# Side-chain swaps in a minibinder against galectin-related protein

The target was galectin-related protein from Boreoeutheria, possibly a single domain of it. The binding site lay across a face of β-strands and the adjoining loops and short helix, with hydrophobic side chains bordered by charged ones. All structures and binding effects described here were computed, and none was measured.

Target sequence: MAGSVADSDAVVKLDDGHLNNSLGSPVQADVYFPRLIVPFCGHIKGGMRPGKKVLVMGIVDLNPESFAISLTCGDSEDPPADVAIELKAVFTDRQLLRNSCISGERGEEQSAIPYFPFIPDQPFRVEILCEHPRFRVFVDGHQLFDFYHRIQTLSAIDTIKINGDLQITKLG

Starting binder, 72 residues: GITEEEAEAGVRLYTKVLRALAALIAEAARLRDPERRRRELESGGEMYREWLQLFIEFLREVERQRRERAAQ

Folding the sequences together gives this model.
Amino acid sequence: MAGSVADSDAVVKLDDGHLNNSLGSPVQADVYFPRLIVPFCGHIKGGMRPGKKVLVMGIVDLNPESFAISLTCGDSEDPPADVAIELKAVFTDRQLLRNSCISGERGEEQSAIPYFPFIPDQPFRVEILCEHPRFRVFVDGHQLFDFYHRIQTLSAIDTIKINGDLQITKLG
Amino acid sequence: GITEEEAEAGVRLYTKVLRALAALIAEAARLRDPERRRRELESGGEMYREWLQLFIEFLREVERQRRERAAQ
């Protein structure tokens, strides 16, 4: 008999079809919205592909120093997984830095943006859209930059990591 | 599970966010440039609806867990 504690609650709330929660050994069906725990590591089902979009909604901490959102090839720590793009917000300098790290080597860091979009203690909405040649990154509906692919096997980019001074309220 | 303290904190968090977004929408409505006004109202409205949906989902999960505990 199927139990009445079926897993419609936490998994449905966290999974919009693009990401699986990979916190802890067994995937918890009861992971709660305001308790998406940072540092976070999640799986992108099927990896990235042109047309695929990753959504991160959250709230910047009250007294932030920095946070990072990364798309990686797996979640290995030793050796470290290749990083296709790390988007790092640095509040002291108001910089939004992005780079790669492939086989342990960081690529050329990029920093140009029209403005720094993150405000302490305020909500944000980050979208990372994968296109054939590049990622396009939007914050609160406005494109801030693009980032040309340095890892060409897009389907290998199957992990999202989020660390730092923020709370996550939705991943999609 | 979500404790009662966490439920209260979540209500405060979502209420704070929705108030901030409502204020941004109100400011956007006062912009003089019609094209900029339209863009900012559209963006702000979309964010407000998304955050409201998150709040509703949170409240539903709190209620579901309260019922689950009461049935134990």

The binder met the target with two helices. On helix 1, L13 and V17 rested on target I59, while on helix 2, E50, W51 and L54 gathered around target M57. Each step made one or two swaps in the current lead, the best binder so far, and was judged against it.

Step 1. I2L/L54H changed a loop residue that lay against target Y32 and a helix 2 leucine that touched target M57 and K170. The pair was expected to hurt. The variant could not be placed reliably on the target, so its contacts were unknown. A polar histidine may have suited the hydrophobic contact poorly.

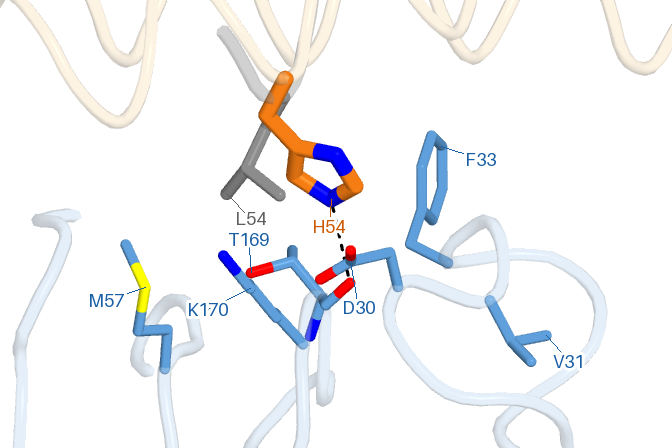
Binder swap L54H near target F33, M57, T169 and K170, with the old side chain in gray, the new one in orange and target residues in blue. The close-ups each come from a single predicted structure, whose polar contacts are dashed; the description keeps to bonds found in a majority of the models.

Step 2. L13V/E61L shortened the helix 1 leucine on target I59 and replaced the helix 2 glutamate on target Y32. These swaps were also expected to hurt. No dependable binding arrangement emerged, leaving valine's shorter reach as only a possible cause.

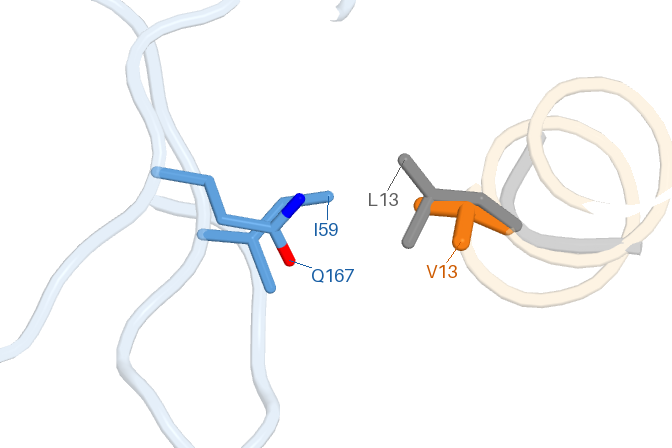
Binder swap L13V near target I59 and Q167, with the variant laid onto the earlier design's pose.

Step 3. L24R replaced a helix 1 leucine that had no lasting contact with the target. It was expected to help greatly, and the variant became the current lead. The arginine formed a salt bridge with target D140 and the binder shifted, adding a hydrogen bond from binder E40 to target H142 and packing between binder M47 and target R125. A long, positive side chain probably anchored the helix to an acidic group that leucine could not use.

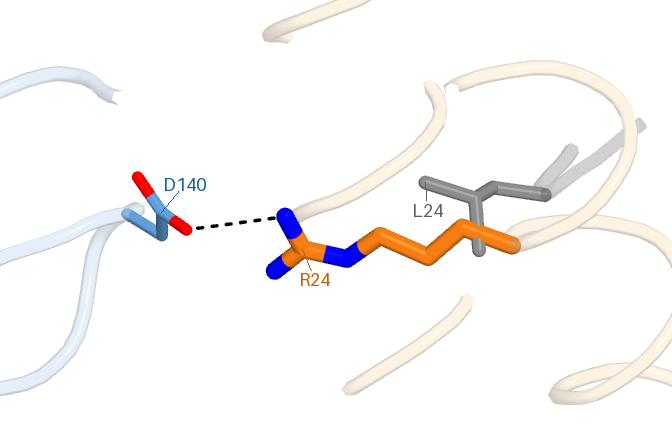
Binder swap L24R beside target D140.

Step 4. Y14W/W51L altered a helix 1 tyrosine that grazed target F33, P34 and T169, and a helix 2 tryptophan that covered target M57, G58, I59, P123 and T169. The combination was expected to hurt badly. Binder W14 only brushed target F33 and T169, and binder L51 kept just target M57 and P123. Either extra bulk at 14 or altered packing at 51 could have been responsible.

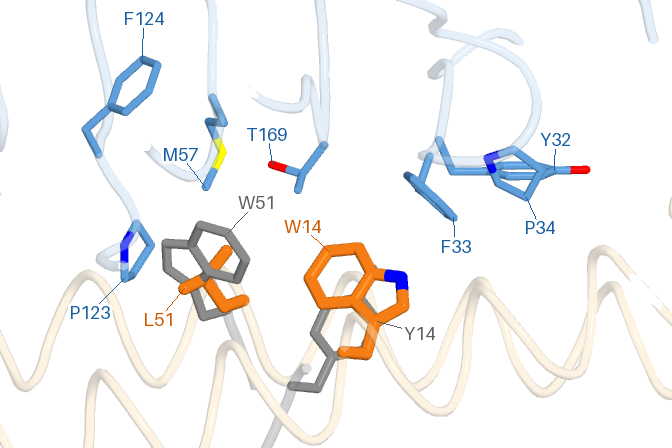
Binder swaps Y14W/W51L among target F33, P34, M57, P123 and T169.

Step 5. Y14W/E57V combined the same tyrosine swap with replacement of a helix 2 glutamate that leaned on target Y32. This too was expected to hurt considerably. Binder W14 now packed against target F33 and T169, while binder V57 made no stable contact. Two large setbacks sharing Y14W suggested that tryptophan fitted poorly there, although it was never tested alone.

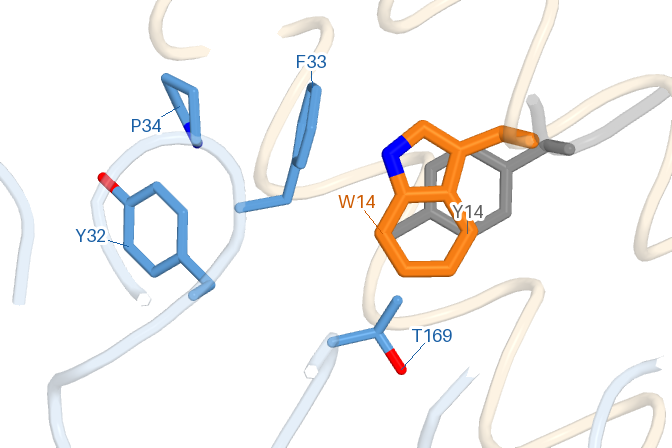
Binder swap Y14W near target Y32, F33, P34 and T169.

Step 6. V17I/E46M enlarged the helix 1 valine on target I59 and P123 and replaced a helix 2 glutamate with no steady partner. Together they were expected to help, and both joined L24R in the current lead. Binder I17 kept the valine's contacts, and binder M46 lay against target R125. Binder K16 and A20 gained packing on target I59 and P123, respectively, while binder W51 traded packing on target I59 and T169 for F124. Fuller hydrophobic coverage was a plausible reason, with neither swap separately tested.

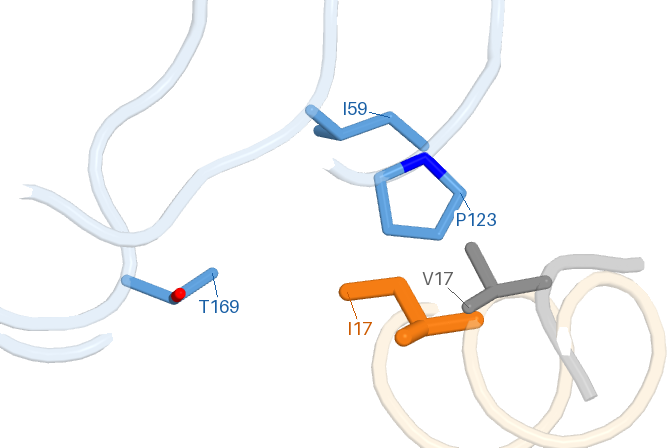
Binder swap V17I near target I59, P123 and T169.

Step 7. K16Y/W51M replaced a helix 1 lysine that touched target I59 and paired with target D121. It also removed the tryptophan that contacted target M57, G58, P123 and F124 and hydrogen-bonded to target T169. Little change was expected, and the current lead stayed. Binder Y16 kept both partners, now hydrogen-bonding to the aspartate, and binder M51 rested on target M57 and T169. The substitute contacts may have roughly balanced those lost.

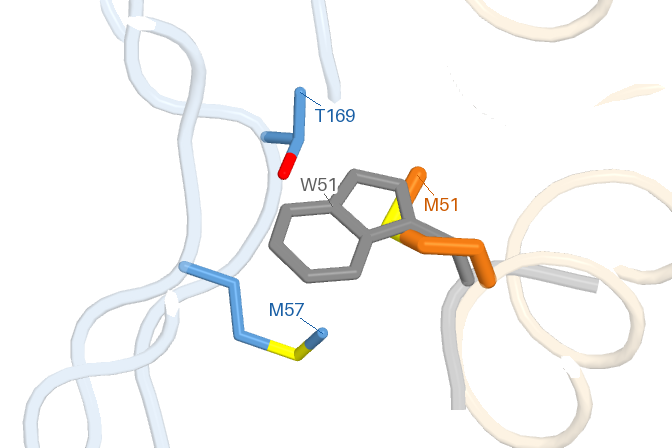
Binder swap W51M near target M57 and T169, with the old binder laid onto the new pose.

Step 8. L21G/R24P changed two helix 1 residues: the leucine sat on target P123, and the arginine bonded to target Q122, D140 and the P123 backbone. The swaps were expected to hurt severely. Neither new residue held a target contact, and binder M46 and M47 lost some packing. Glycine and proline both tend to destabilize helices, which probably compounded the loss of the salt bridge.

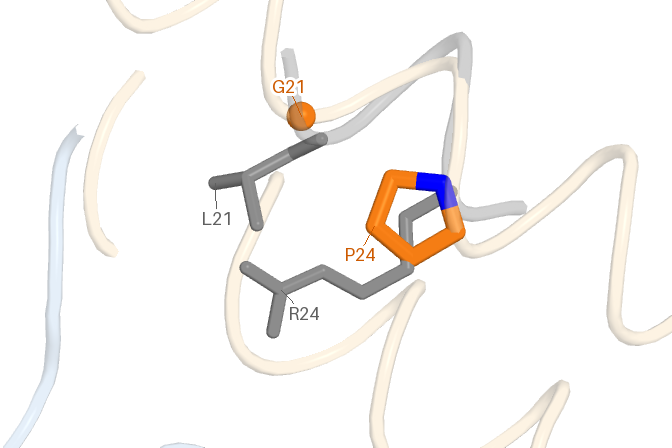
Binder swaps L21G/R24P, with the old binder laid onto the new pose and no target residue close enough to draw.

Step 9. E50F replaced the helix 2 glutamate that lay along target R125 and formed a salt bridge with it. On its own, this swap was expected to hurt greatly. Phenylalanine still touched the arginine but could not pair with its charge, the likely main cost. Binder K16, A20 and M46 also lost packing, and new contacts from binder R39 to target Y115 and H142 apparently did not compensate.

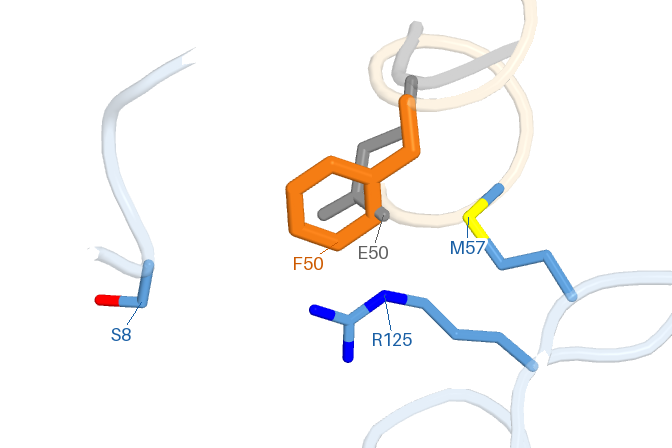
Binder swap E50F near target S8, M57 and R125.

Step 10. K16D/L54G reversed the charge of the lysine beside target I59 and D121 and removed the leucine side chain on target M57 and K170. The pair was expected to hurt. Binder D16 lost steady contact, and binder G54 merely skimmed target Y32. Repulsion between the aspartates, lost hydrophobic packing and a more flexible helix could each have contributed.

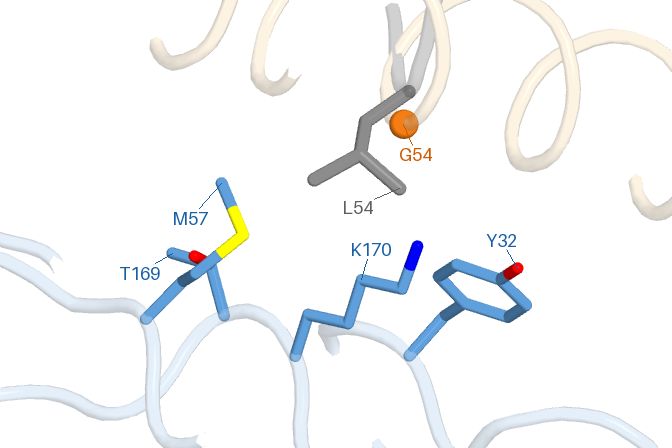
Binder swap L54G near target Y32, M57, T169 and K170.

Step 11. L21F/E50L exchanged the leucine on target P123 and the glutamate paired with target R125. These changes were expected to hurt substantially. The binder shifted, with its F21 still on target P123 and its L50 now on target M57. As in step 9, loss of the salt bridge was a likely cause, though the larger ring at 21 may have added to it.

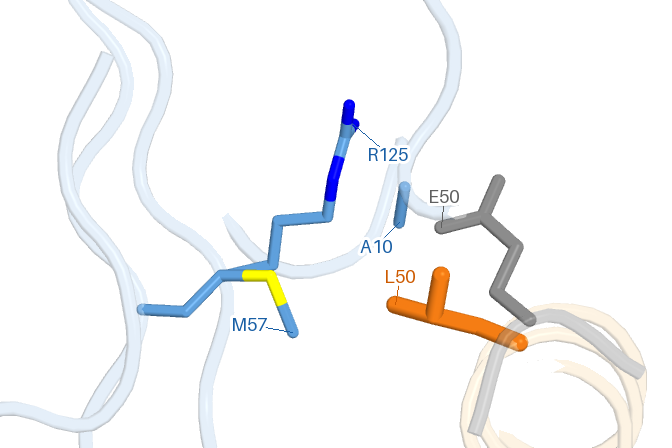
Binder swap E50L near target A10, M57 and R125.

Step 12. M47K put a charge in place of the helix 2 methionine nestled against target F124, R125 and D140. The swap was expected to hurt. Lysine gained a salt bridge to target D140 and a hydrogen bond to the target P123 backbone, but no longer packed against target R125. Partly burying a positive charge near that arginine and binder R24 may have cost more than the new bonds returned.

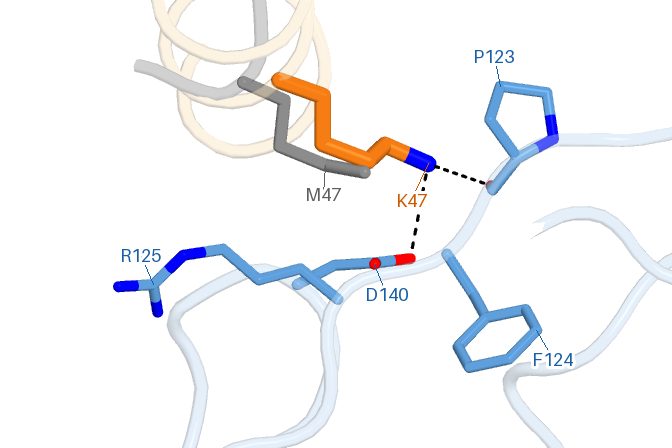
Binder swap M47K among target P123, F124, R125 and D140.

Step 13. A9E lengthened a helix 1 alanine that had no consistent target contact. It was expected to make little difference and was not kept. The glutamate formed a salt bridge with target R35, but such a pair at the rim of an interface may add little because water competes for both charges.

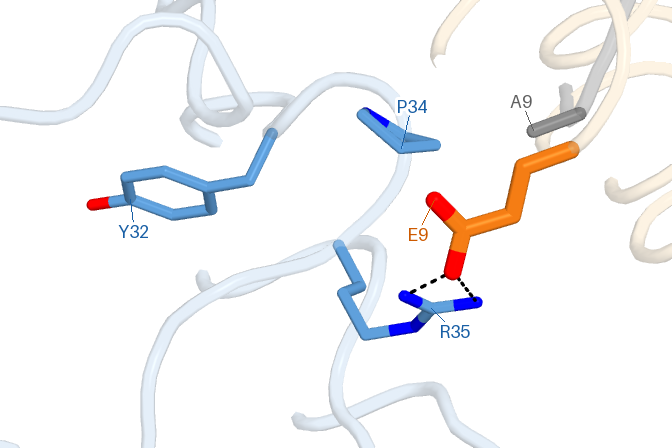
Binder swap A9E near target Y32, P34 and R35.

Step 14. E61M replaced a helix 2 glutamate that, in the current lead, no longer held a steady contact. Predicted binding stayed about the same, and the swap was set aside. Methionine found no partner either, suggesting that this position contributed little.

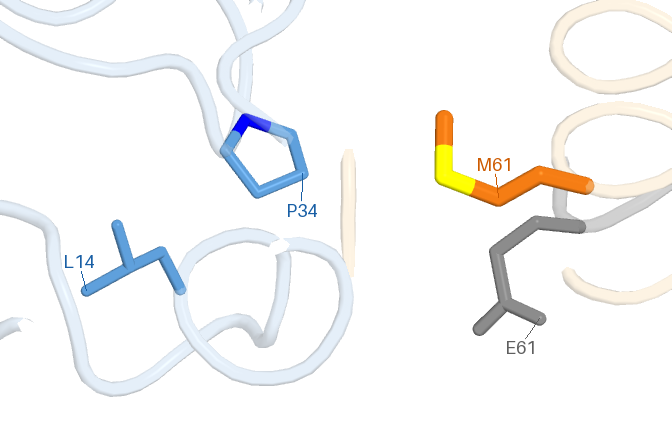
Binder swap E61M near target L14 and P34.

Step 15. L21R/L54F changed two leucines, the first on target P123 and the second on target M57 and K170. Jointly they were expected to hurt a great deal. Binder R21 bonded to target D140 and the P123 backbone, while binder R24 lost its own bond to that backbone. Binder F54 retained only target K170, and binder M46 and M47 lost packing. The arginines may have competed for the same partners, although a poorly fitting phenylalanine was also possible.

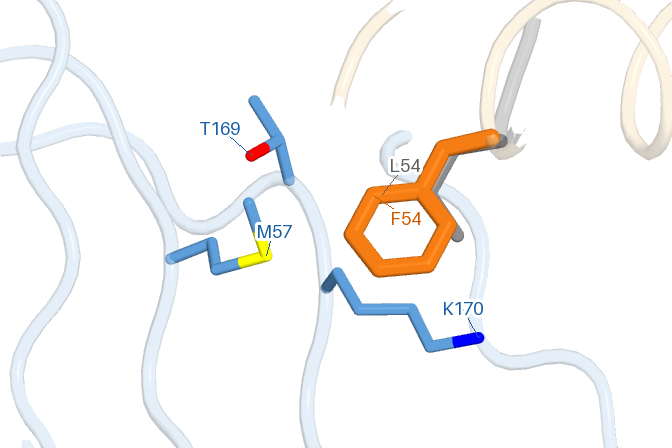
Binder swap L54F near target M57, T169 and K170.

Step 16. E6H replaced a glutamate early in helix 1 that only lightly touched target R35. The expected effect was neutral, leaving the current lead in place. Histidine made no lasting contact and the binder shifted, so the glutamate had probably supplied little.

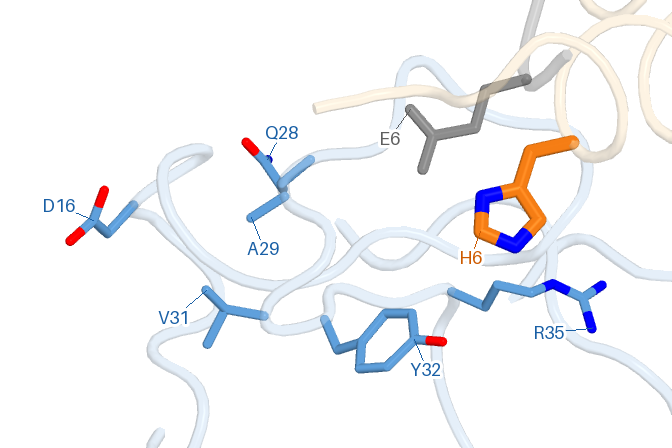
Binder swap E6H near target A29, V31, Y32 and R35.

Step 17. Y14F/W51N removed the hydroxyl from the tyrosine, by then resting on target F33, and replaced the tryptophan spanning target M57, G58, P123, F124 and T169. The pair was expected to help, and both swaps entered the current lead. Binder F14 packed against target T169, binder N51 only grazed target M57 and T169, and binder R39 reached target H142. The contacts did not readily explain the gain, though a smaller residue at 51 may have left room for the ring at 14.

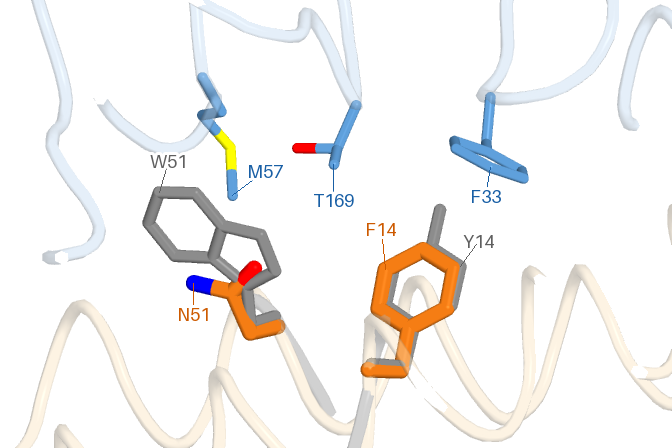
Binder swaps Y14F/W51N near target F33, M57 and T169, with the old binder laid onto the new pose.

Step 18. A9S/E40D changed the alanine, now against target F33, and shortened a helix 2 glutamate that brushed target H142. No appreciable change was expected, and neither swap was kept. Binder S9 lost the contact, while binder D40 still brushed the histidine. As the binder shifted, its F14 gained target F33 and its F58 left target Y32, changes that may have cancelled out.

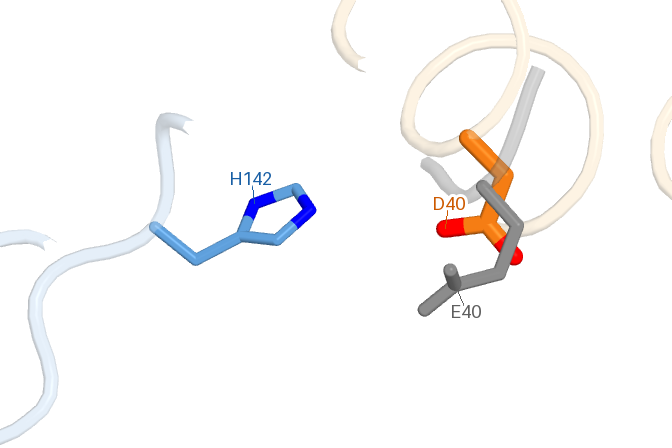
Binder swap E40D beside target H142.

The best design overall came from step 17. It carried Y14F/V17I/L24R/E46M/W51N and was predicted to bind far better than the start, with a confidently modelled interface.

Final binder: GITEEEAEAGVRLFTKILRALAARIAEAARLRDPERRRRELESGGMMYRENLQLFIEFLREVERQRRERAAQ

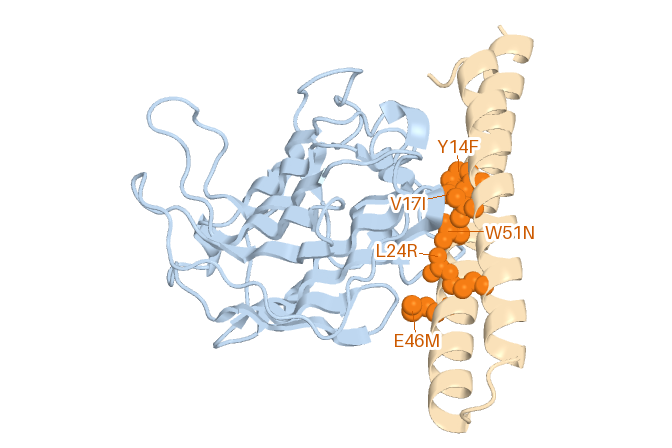
The whole final complex, with the target in pale blue, the binder in pale orange and side chains that differ from the start as orange spheres.

The predictions favored a binder with two charged anchors: an arginine at 24 reaching target D140, Q122 and the P123 backbone, and a glutamate at 50 paired with target R125. Single swaps supported both, and also favored methionine over lysine at 47. Around these, the preferred surface was largely hydrophobic. Binder L13, I17, A20 and L21 covered target F33, I59 and P123, binder M46 lay on target R125, and binder L54 met target T169 and K170. Binder K16 added a salt bridge to target D121, and phenylalanine at 14 was favored together with asparagine at 51. Where these surrounding positions were tested, the evidence came only from paired swaps.

The predictions argued against a hydrophobic residue at 50 and a positive charge at 47. With less certainty about individual swaps, they also disfavored tryptophan at 14, aspartate at 16, glycine or proline in the contacting helices, and replacement of the leucines at 13, 21 and 54. Peripheral binder positions 6, 9, 40 and 61 offered no predicted gain with the residues tried. An added salt bridge was favored only where it supplied a missing partner to target D140 without displacing existing packing.